# Shaping a Minibinder to Ribosome-Recycling Factor

The binder covers a surface of Synechococcus ribosome-recycling factor made of two short strands joined in a hairpin, flanked by helical turns and a neighbouring loop. A 68-residue minibinder lays two helices across this patch.

Target sequence: MELAEIEELMNKAVQATQRSFNTVRTGRANSSLLDRIQVEYYGVPTPLKALASLTTPDSSTLLIQPFDPSTLAAIERAIVASDLGLTPSNDGKVVRLTIPPLTEERRKELSKQVAKLAEEGRVSIRNIRRDGIDSVRKREKNGELSEDESKSLQDDIQKLTDRYIKKIDELLAEKEKELTTL

Starting binder: SKEEEIKELKEELFELMIEFAEKGKPFKPFFKELQEVARAKKKGKSDEEIIKLMKKFRAALIKELRKQ

In silico complex, binder last:
């Protein structure tokens, strides 16, 4: 297992944590709420974000402007069929979503959920570190790496681990701030 | 089979488009490539031509995602 491969795995773990955070609805309009909505565009399954411009004109409104006006009704139907629990309005040009505010009780629940997701991401990064260090030690034993090369790689793996754990911590802080701001 | 290849390309293209969204990269400049595939399917073009267009679209997305 090479250092570049270890970093790519850690980067994917951070990206997966970010994706899981994006599924956690806040009380604010955010285009990430629609990340997982897909629309079939002439037989090509296409994310909603690839078919439309998504903007937030205010903290409670998400505006969806299709690049191809013919997709407007399909976009509306995909949102209705989703598990977001939001009722879109369609004026013939754009689809508009209004995001209801969070109760204090719900906000606290979501904060605990986000903290759990962050810990799962950190565990994933630590598992990648363990596998990487095990791989380096095996390569040293097999004669593929000198003792000095093995030690240097293990230090580099630890440095990557620290950096990517910090990235998880930063994502968590940003999401927690998002949950407390209207 | 060509049908299986098209299925694999659809899944791969979907994941690449998701990666664009996650990285905040604008998709609008690549919408024409998506439309080329859609038009070819609507006109009943051969699976071979559809595969060529899907591979062209994939290549454009990969090139943009790999920019620093």
């Amino acid at each position: 297992m090479e250092l570049a491969e270890i970093e790519e795995l850690m980067n994917k773990a951070v990206q997966a944590t970010q994706r899981s955070f994006n599924t956690v609805r806040t009380g604010r309009a955010n285009s990430s709420l629609l990340d997982r909505i897909q629309v079939e565009y002439y037989g090509v399954p296409t994310p909603l974000k690839a078919l439309a411009s998504l903007t937030t004109p205010d903290s409670s409104t998400l505006l969806i402007q299709p690049f191809d006006p013919s997709t407007l009704a399909a976009i509306e139907r995909a949102i209705v069929a989703s598990d977001l629990g939001l009722t879109p309005s369609n004026d013939g040009k754009v689809v508009r979503l209004t995001i209801p505010p969070l109760t204090e009780e719900r906000r606290k629940e979501l904060s605990k959920q986000v903290a759990k997701l962050a810990e799962e991401g950190r565990v994933s990064i630590r598992n990648i570190r363990r596998d990487g260090i095990d791989s380096v030690r095996k390569r040293e034993k097999n004669g593929e790496l000198s003792e000095d090369e093995s030690k240097s790689l293990q230090d580099d793996i630890q440095k990557l681990t620290d950096r990517y754990i910090k990235k998880i911590d930063e994502l968590l802080a940003e999401k927690e701030k998002e949950l407390t701001t209207l | 089979s060509k049908e299986e290849e098209i299925k694999e390309l659809k899944e791969e293209l979907f994941e690449l488009m998701i990666e664009f969204a996650e990285k905040g990269k604008p998709f609008k400049p690549f919408f024409k490539e998506l439309q080329e595939v859609a038009r070819a399917k609507k006109k009943g073009k051969s699976d071979e031509e559809i595969i060529k267009l899907m591979k062209k679209f994939r290549a454009a997305l990969i090139k943009e995602l790999r920019k620093q």

Every structure and every change in binding described here comes from computer prediction, with nothing measured in the lab. Each variant is built on the best design so far, called the template, and compared with it. Substitutions are always in the binder.

## The loop and the faces of both helices

The first variant pairs Phe27→Trp with Lys28→Pro. In the binder, Phe27 lies in the loop between the helices and touches target Ala50, while Lys28, early in helix 2, leans on target Phe67. The pair is predicted to underperform the template. No reliable bound arrangement emerges. Tryptophan may be too bulky, or proline may reshape the start of the helix.

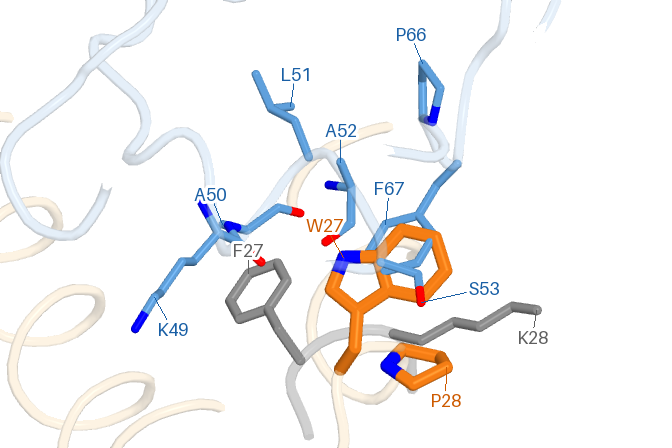
Phe27→Trp and Lys28→Pro, laid onto the template's pose near target Ala50 and Phe67, with old side chains gray, new ones orange and target residues blue. In every panel, a dashed line is a polar contact in that particular model; the text counts only contacts that most of the models share.

Next come Phe27→Val and Leu34→His, replacing the contact with target Ala50 and a helix 2 leucine that rests on target Tyr41 and Val44. For this variant, the predicted binding affinity declines. Its placement is uncertain. Valine has less reach than phenylalanine and histidine is more polar than leucine, so either could weaken hydrophobic packing.

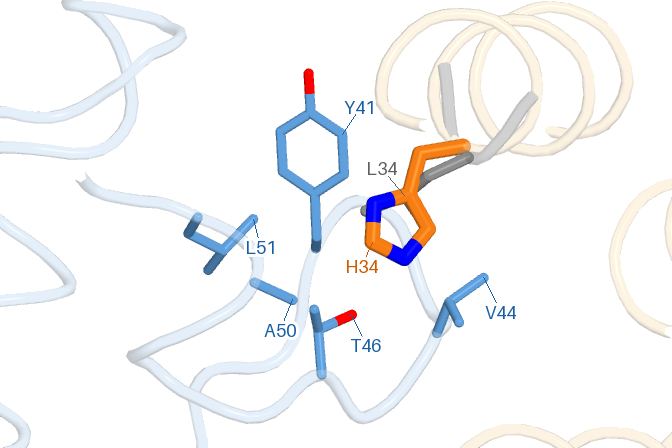
Leu34→His, laid onto the template's pose beside target Tyr41 and Val44.

Phe14→Tyr alters a helix 1 ring that spreads over target Gln38, Pro45, Thr46 and Pro47. With this substitution, the complex is expected to be about as stable as before. Tyrosine keeps the same partners, which suggests that the flat ring does the work and the added hydroxyl is merely tolerated.

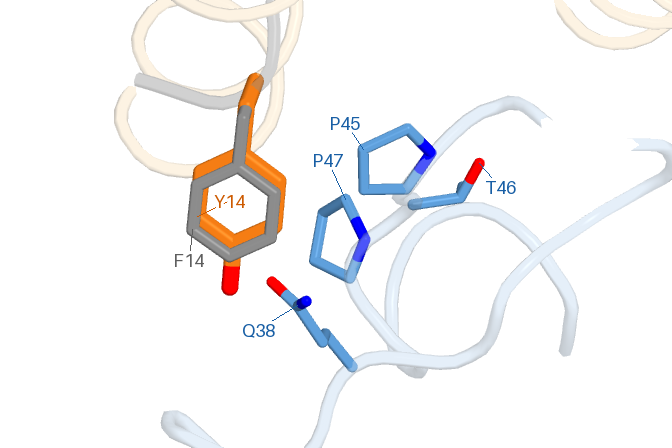
Phe14→Tyr with target Gln38, Pro45, Thr46 and Pro47.

Phe31→Met and Lys41→Tyr both fall in helix 2. The phenylalanine touches target Tyr41, Leu51, Phe67 and Asp68, and the lysine lies along target Gly43 and Val44. The prediction classes this variant as roughly affinity-neutral. Met31 retains only target Leu51, while the binder's new tyrosine and its Val37 both meet target Val44. Packing gained there might offset packing lost at position 31.

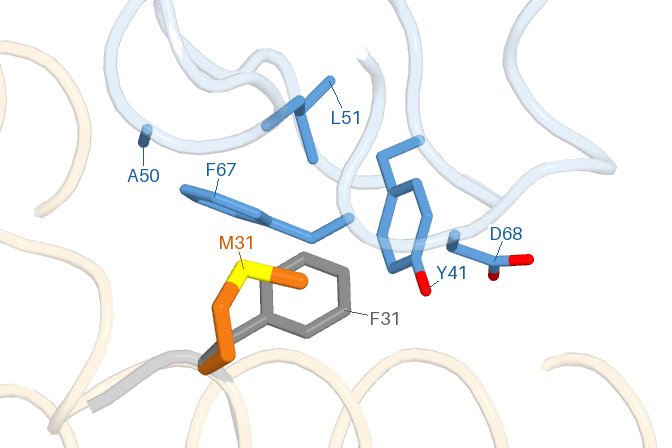
Phe31→Met among target Tyr41, Leu51, Phe67 and Asp68.

Phe14→Tyr returns with Leu34→Lys, changing the ring over the target's Pro45–Pro47 strand and the leucine on target Tyr41 and Val44. This combination is flagged for a large predicted loss of affinity. The model cannot settle on a binding mode. Because Tyr14 alone is neutral, lysine is the likely cause, probably because it brings a charge into a hydrophobic contact.

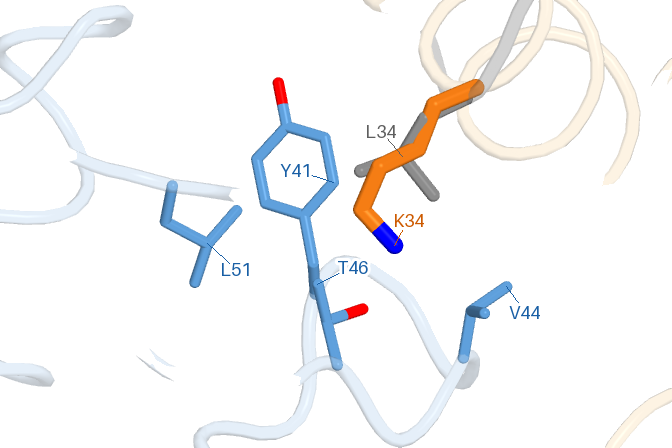
Leu34→Lys, laid onto the template's pose near target Tyr41 and Val44.

Phe14→Trp and Leu34→Glu revisit those same two contacts on the target's hairpin. The result is a predicted affinity loss. Again there is no dependable pose. Burying glutamate's charge would be costly, although the larger ring at position 14 could also contribute.

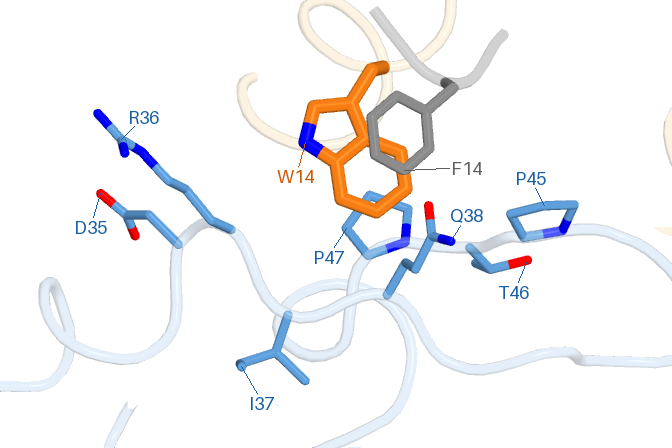
Phe14→Trp near target Gln38, Pro45, Thr46 and Pro47.

Lys23→Glu changes a helix 1 residue with no lasting target contact, and Leu34→Ile changes the one on target Tyr41 and Val44. Together they are predicted to fall short of the template. With no trustworthy pose, the reason stays open. Isoleucine is as hydrophobic as leucine but branches nearer the backbone, so shape may matter, though the charge reversal at position 23 cannot be excluded.

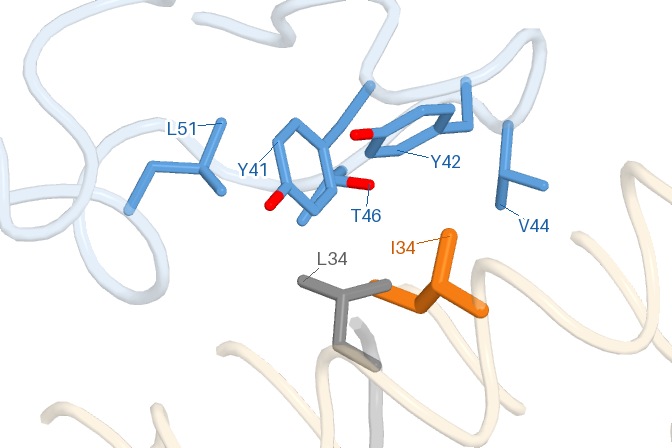
Leu34→Ile beside target Tyr41 and Val44.

## Along the proline-bearing strand

Ile18→Asn puts a short amide in helix 1, where isoleucine touches target Pro47. For this variant, the computed affinity drops. The binder has no well-defined position. Asparagine plausibly gives up the hydrophobic contact without supplying a replacement, and it is also a poor helix former.

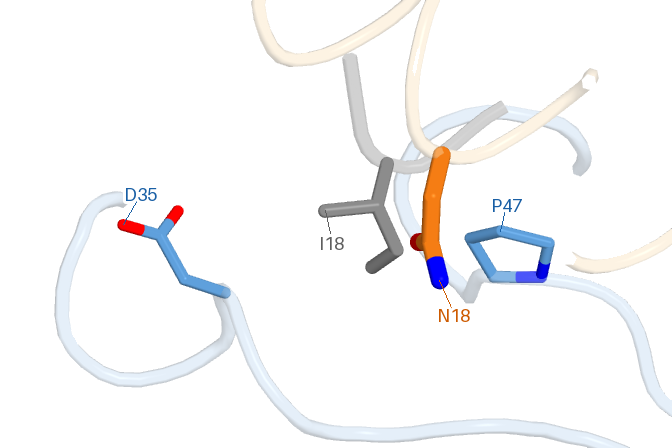
Ile18→Asn near target Asp35 and Pro47.

Phe14→Met and Phe31→Trp replace the ring over the target's Pro45–Pro47 strand and the ring between target Tyr41 and Phe67. If the binder acquires both, the complex is expected to be less stable. The prediction offers no firm geometry. Methionine lacks a flat face to lay on the prolines, and tryptophan may crowd its site, but the two effects cannot be separated.

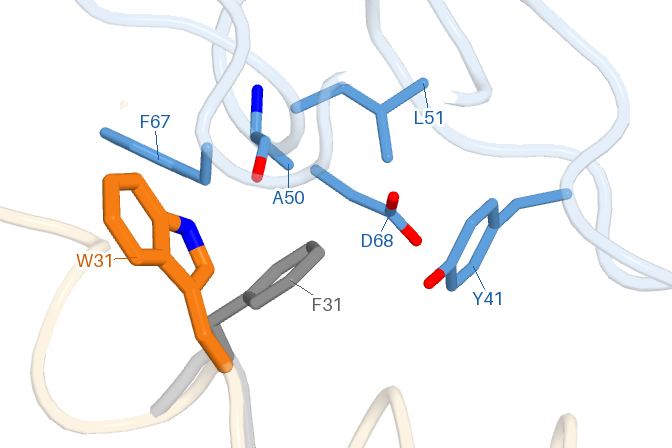
Phe31→Trp, laid onto the template's pose among target Tyr41, Leu51, Phe67 and Asp68.

Ile18→Gln places a longer amide at the position that touches target Pro47. It is classed as affinity-enhancing in the prediction and becomes the template. Gln18 trades the proline contact for a hydrogen bond to the backbone of target Asp35. Since asparagine carries the same amide and fares worse, glutamine's extra methylene probably provides the necessary reach.

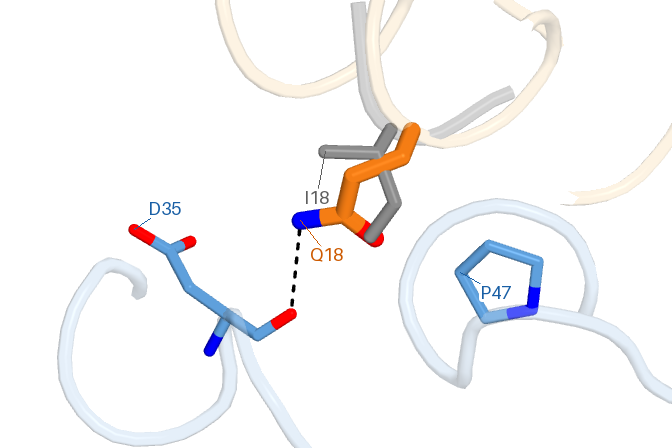
Ile18→Gln with target Asp35 and Pro47.

Lys10→Leu and Ala21→Val lie at opposite ends of helix 1's binding face. Lys10 hydrogen-bonds to the backbone of target Gly43 and touches target Pro45, while Ala21 meets target Lys49. The pair is flagged for a large predicted affinity gain, and both substitutions join Gln18 in the template. Leu10 gives up the hydrogen bond but covers target Val44 and Pro45, and Val21 reaches target Asp35, Pro47 and Lys49. Binder Gln35 loosens its contact with target Tyr41. Broader hydrophobic packing is the likely benefit, though neither substitution is tested alone.

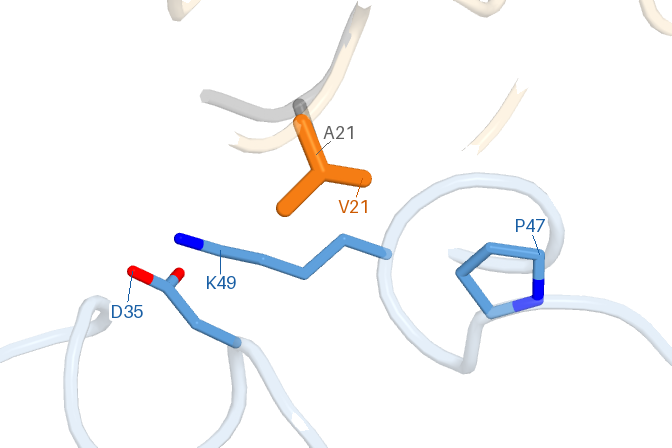
Ala21→Val with target Asp35, Pro47 and Lys49.

## Around the hairpin

Ala38→Ile enlarges a small helix 2 residue that sits against target Tyr41 and Tyr42. This yields a predicted loss of affinity. Isoleucine keeps both partners and adds target Val44, but binder Leu10 leaves target Pro45 and binder Lys41 leaves target Gly43. The extra bulk may wedge the surfaces apart, so a local gain in contact need not help the whole interface.

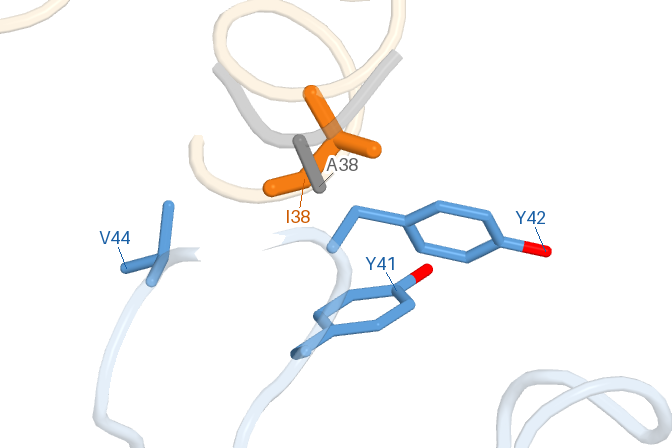
Ala38→Ile against target Tyr41, Tyr42 and Val44.

Gln35→Lys and Val37→Ala change two helix 2 residues that only graze the target, the first at Tyr41 and Asp68 and the second at Val44. The variant is predicted to trail the template. Lys35 settles on target Tyr41, while Ala37 makes no steady contact. Binder Ala38 gains target Val44 and binder Arg39 gains target Tyr42, but binder Leu10 loses target Pro45, and binder Lys41 loses target Gly43 and Val44. The binder seems to shift on the hairpin, though which substitution drives this is unclear.

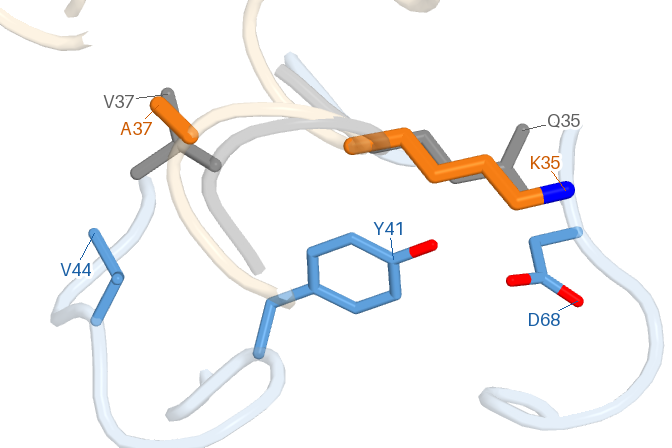
Gln35→Lys and Val37→Ala near target Tyr41, Val44 and Asp68.

Phe14→Glu and Leu34→Ile replace the ring over the target's Pro45–Pro47 strand and the leucine, which in this template touches only target Tyr41. Here the predicted affinity declines sharply. No convincing complex forms in the model. A carboxylate is a poor substitute for a ring lying on prolines, but Ile34 has already appeared in a weaker variant and may share responsibility.

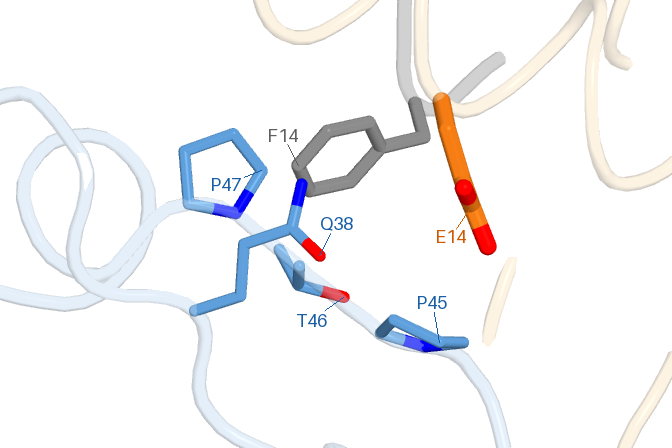
Phe14→Glu near target Gln38, Pro45, Thr46 and Pro47.

Phe14→Ile, on its own, places an aliphatic side chain where the ring spans target Gln38, Pro45, Thr46 and Pro47. The complex is then expected to be much less stable. Ile14 holds only target Pro45, while binder Leu10 loses that proline and binder Lys41 loses target Gly43. Hydrophobicity alone is apparently insufficient here, and the breadth of the ring seems to matter.

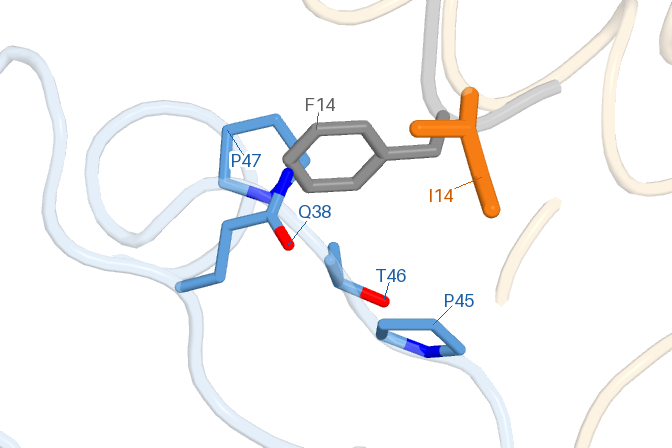
Phe14→Ile with target Gln38, Pro45, Thr46 and Pro47.

## The rim and its neighbouring contacts

Glu22→Asp in helix 1 and Arg39→Tyr in helix 2 change two residues that have no steady contact with the target. The prediction classes the pair as affinity-enhancing, and both enter the template. Asp22 forms a salt bridge with target Arg36. Tyr39 lies against target Tyr41 and Tyr42 and hydrogen-bonds to target Asp68, while binder Gln35 regains target Tyr41. The interface probably benefits from extending at its edges, although the share of each substitution is unknown.

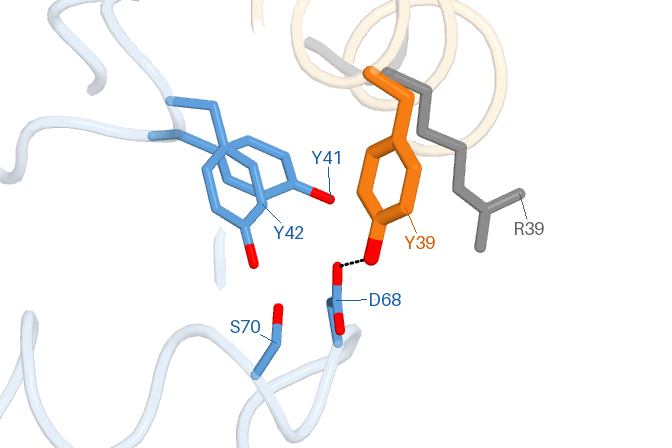
Arg39→Tyr with target Tyr41, Tyr42, Asp68 and Ser70.

Phe14→Tyr now accompanies Phe20→Met, combining a change over the target's Pro45–Pro47 strand with one at a helix 1 position that makes no lasting target contact. The prediction flags little or no change in affinity, and the template stays. Tyr14 keeps the ring's partners, Met20 remains out of contact, and binder Val21 recovers a contact with target Pro47 that the template had lost. This fits the earlier suggestion that either ring serves at position 14.

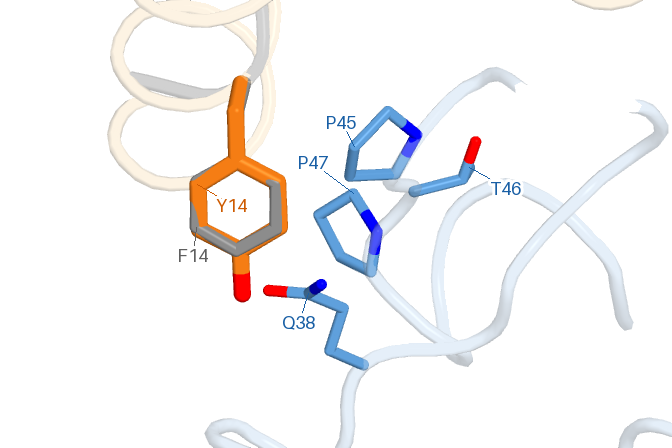
Phe14→Tyr with target Gln38, Pro45, Thr46 and Pro47, the earlier binder laid onto the variant's pose.

Gln18→Trp and Phe31→Asp replace the hydrogen bond to the backbone of target Asp35 and the ring among target Tyr41, Leu51, Phe67 and Asp68. The outcome is a large predicted affinity loss. The binder cannot be placed with confidence. Tryptophan is unlikely to reproduce glutamine's bond, and aspartate would bring a negative charge into a hydrophobic site beside target Asp68. Either or both could be responsible.

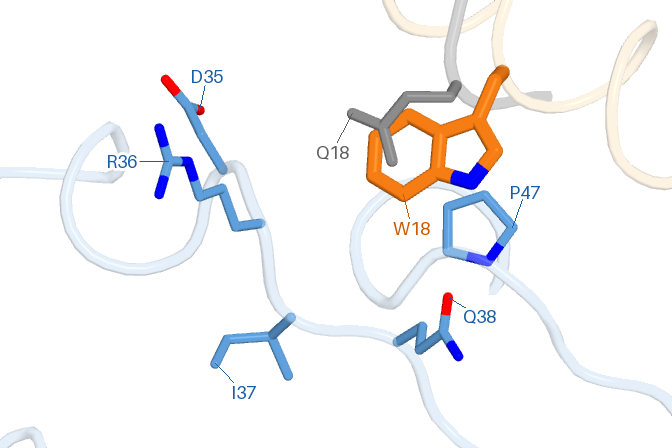
Gln18→Trp near target Asp35, Arg36 and Pro47.

## The interface as a whole

The best design carries Lys10→Leu, Ile18→Gln, Ala21→Val, Glu22→Asp and Arg39→Tyr. It is predicted to bind far better than the starting binder, and its interface is modelled with confidence.

Final binder: SKEEEIKELLEELFELMQEFVDKGKPFKPFFKELQEVAYAKKKGKSDEEIIKLMKKFRAALIKELRKQ

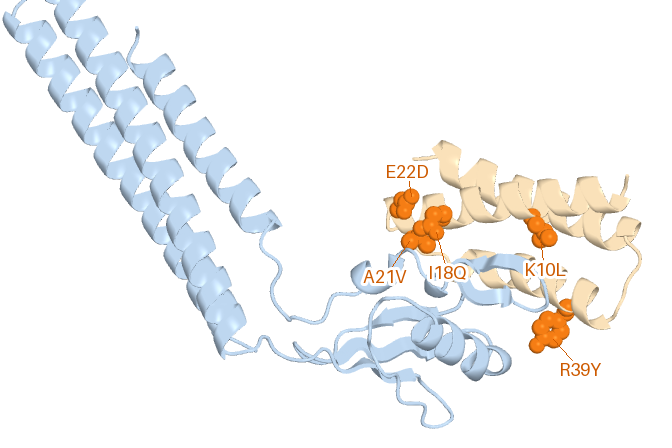
The final complex, with the target pale blue, the binder pale orange and the side chains that differ from the start as orange spheres.

The predictions favor a hydrophobic centre built around the target's hairpin. Binder position 14 needs a flat ring, phenylalanine or tyrosine, over the target's Pro45–Pro47 strand, with Met17 alongside. Leu10 and Val21, favored as a pair, extend this packing. On helix 2, the best design keeps Leu34 against target Tyr41 and a small Ala38 against target Tyr41 and Tyr42. It also keeps Phe31, although methionine is tolerated there together with Lys41→Tyr.

At the edges, the predictions favor polar groups that reach a specific partner. Binder Gln18 bonds to the backbone of target Asp35, and the jointly introduced Asp22 and Tyr39 engage target Arg36 and Asp68.

They disfavor isoleucine at binder positions 14 and 38, asparagine at 18 and lysine at 34. With less certainty, because the substitutions come in pairs, they also argue against acidic residues at 14, 31 and 34, other replacements of Leu34, and changes around Phe27 in the binder's loop.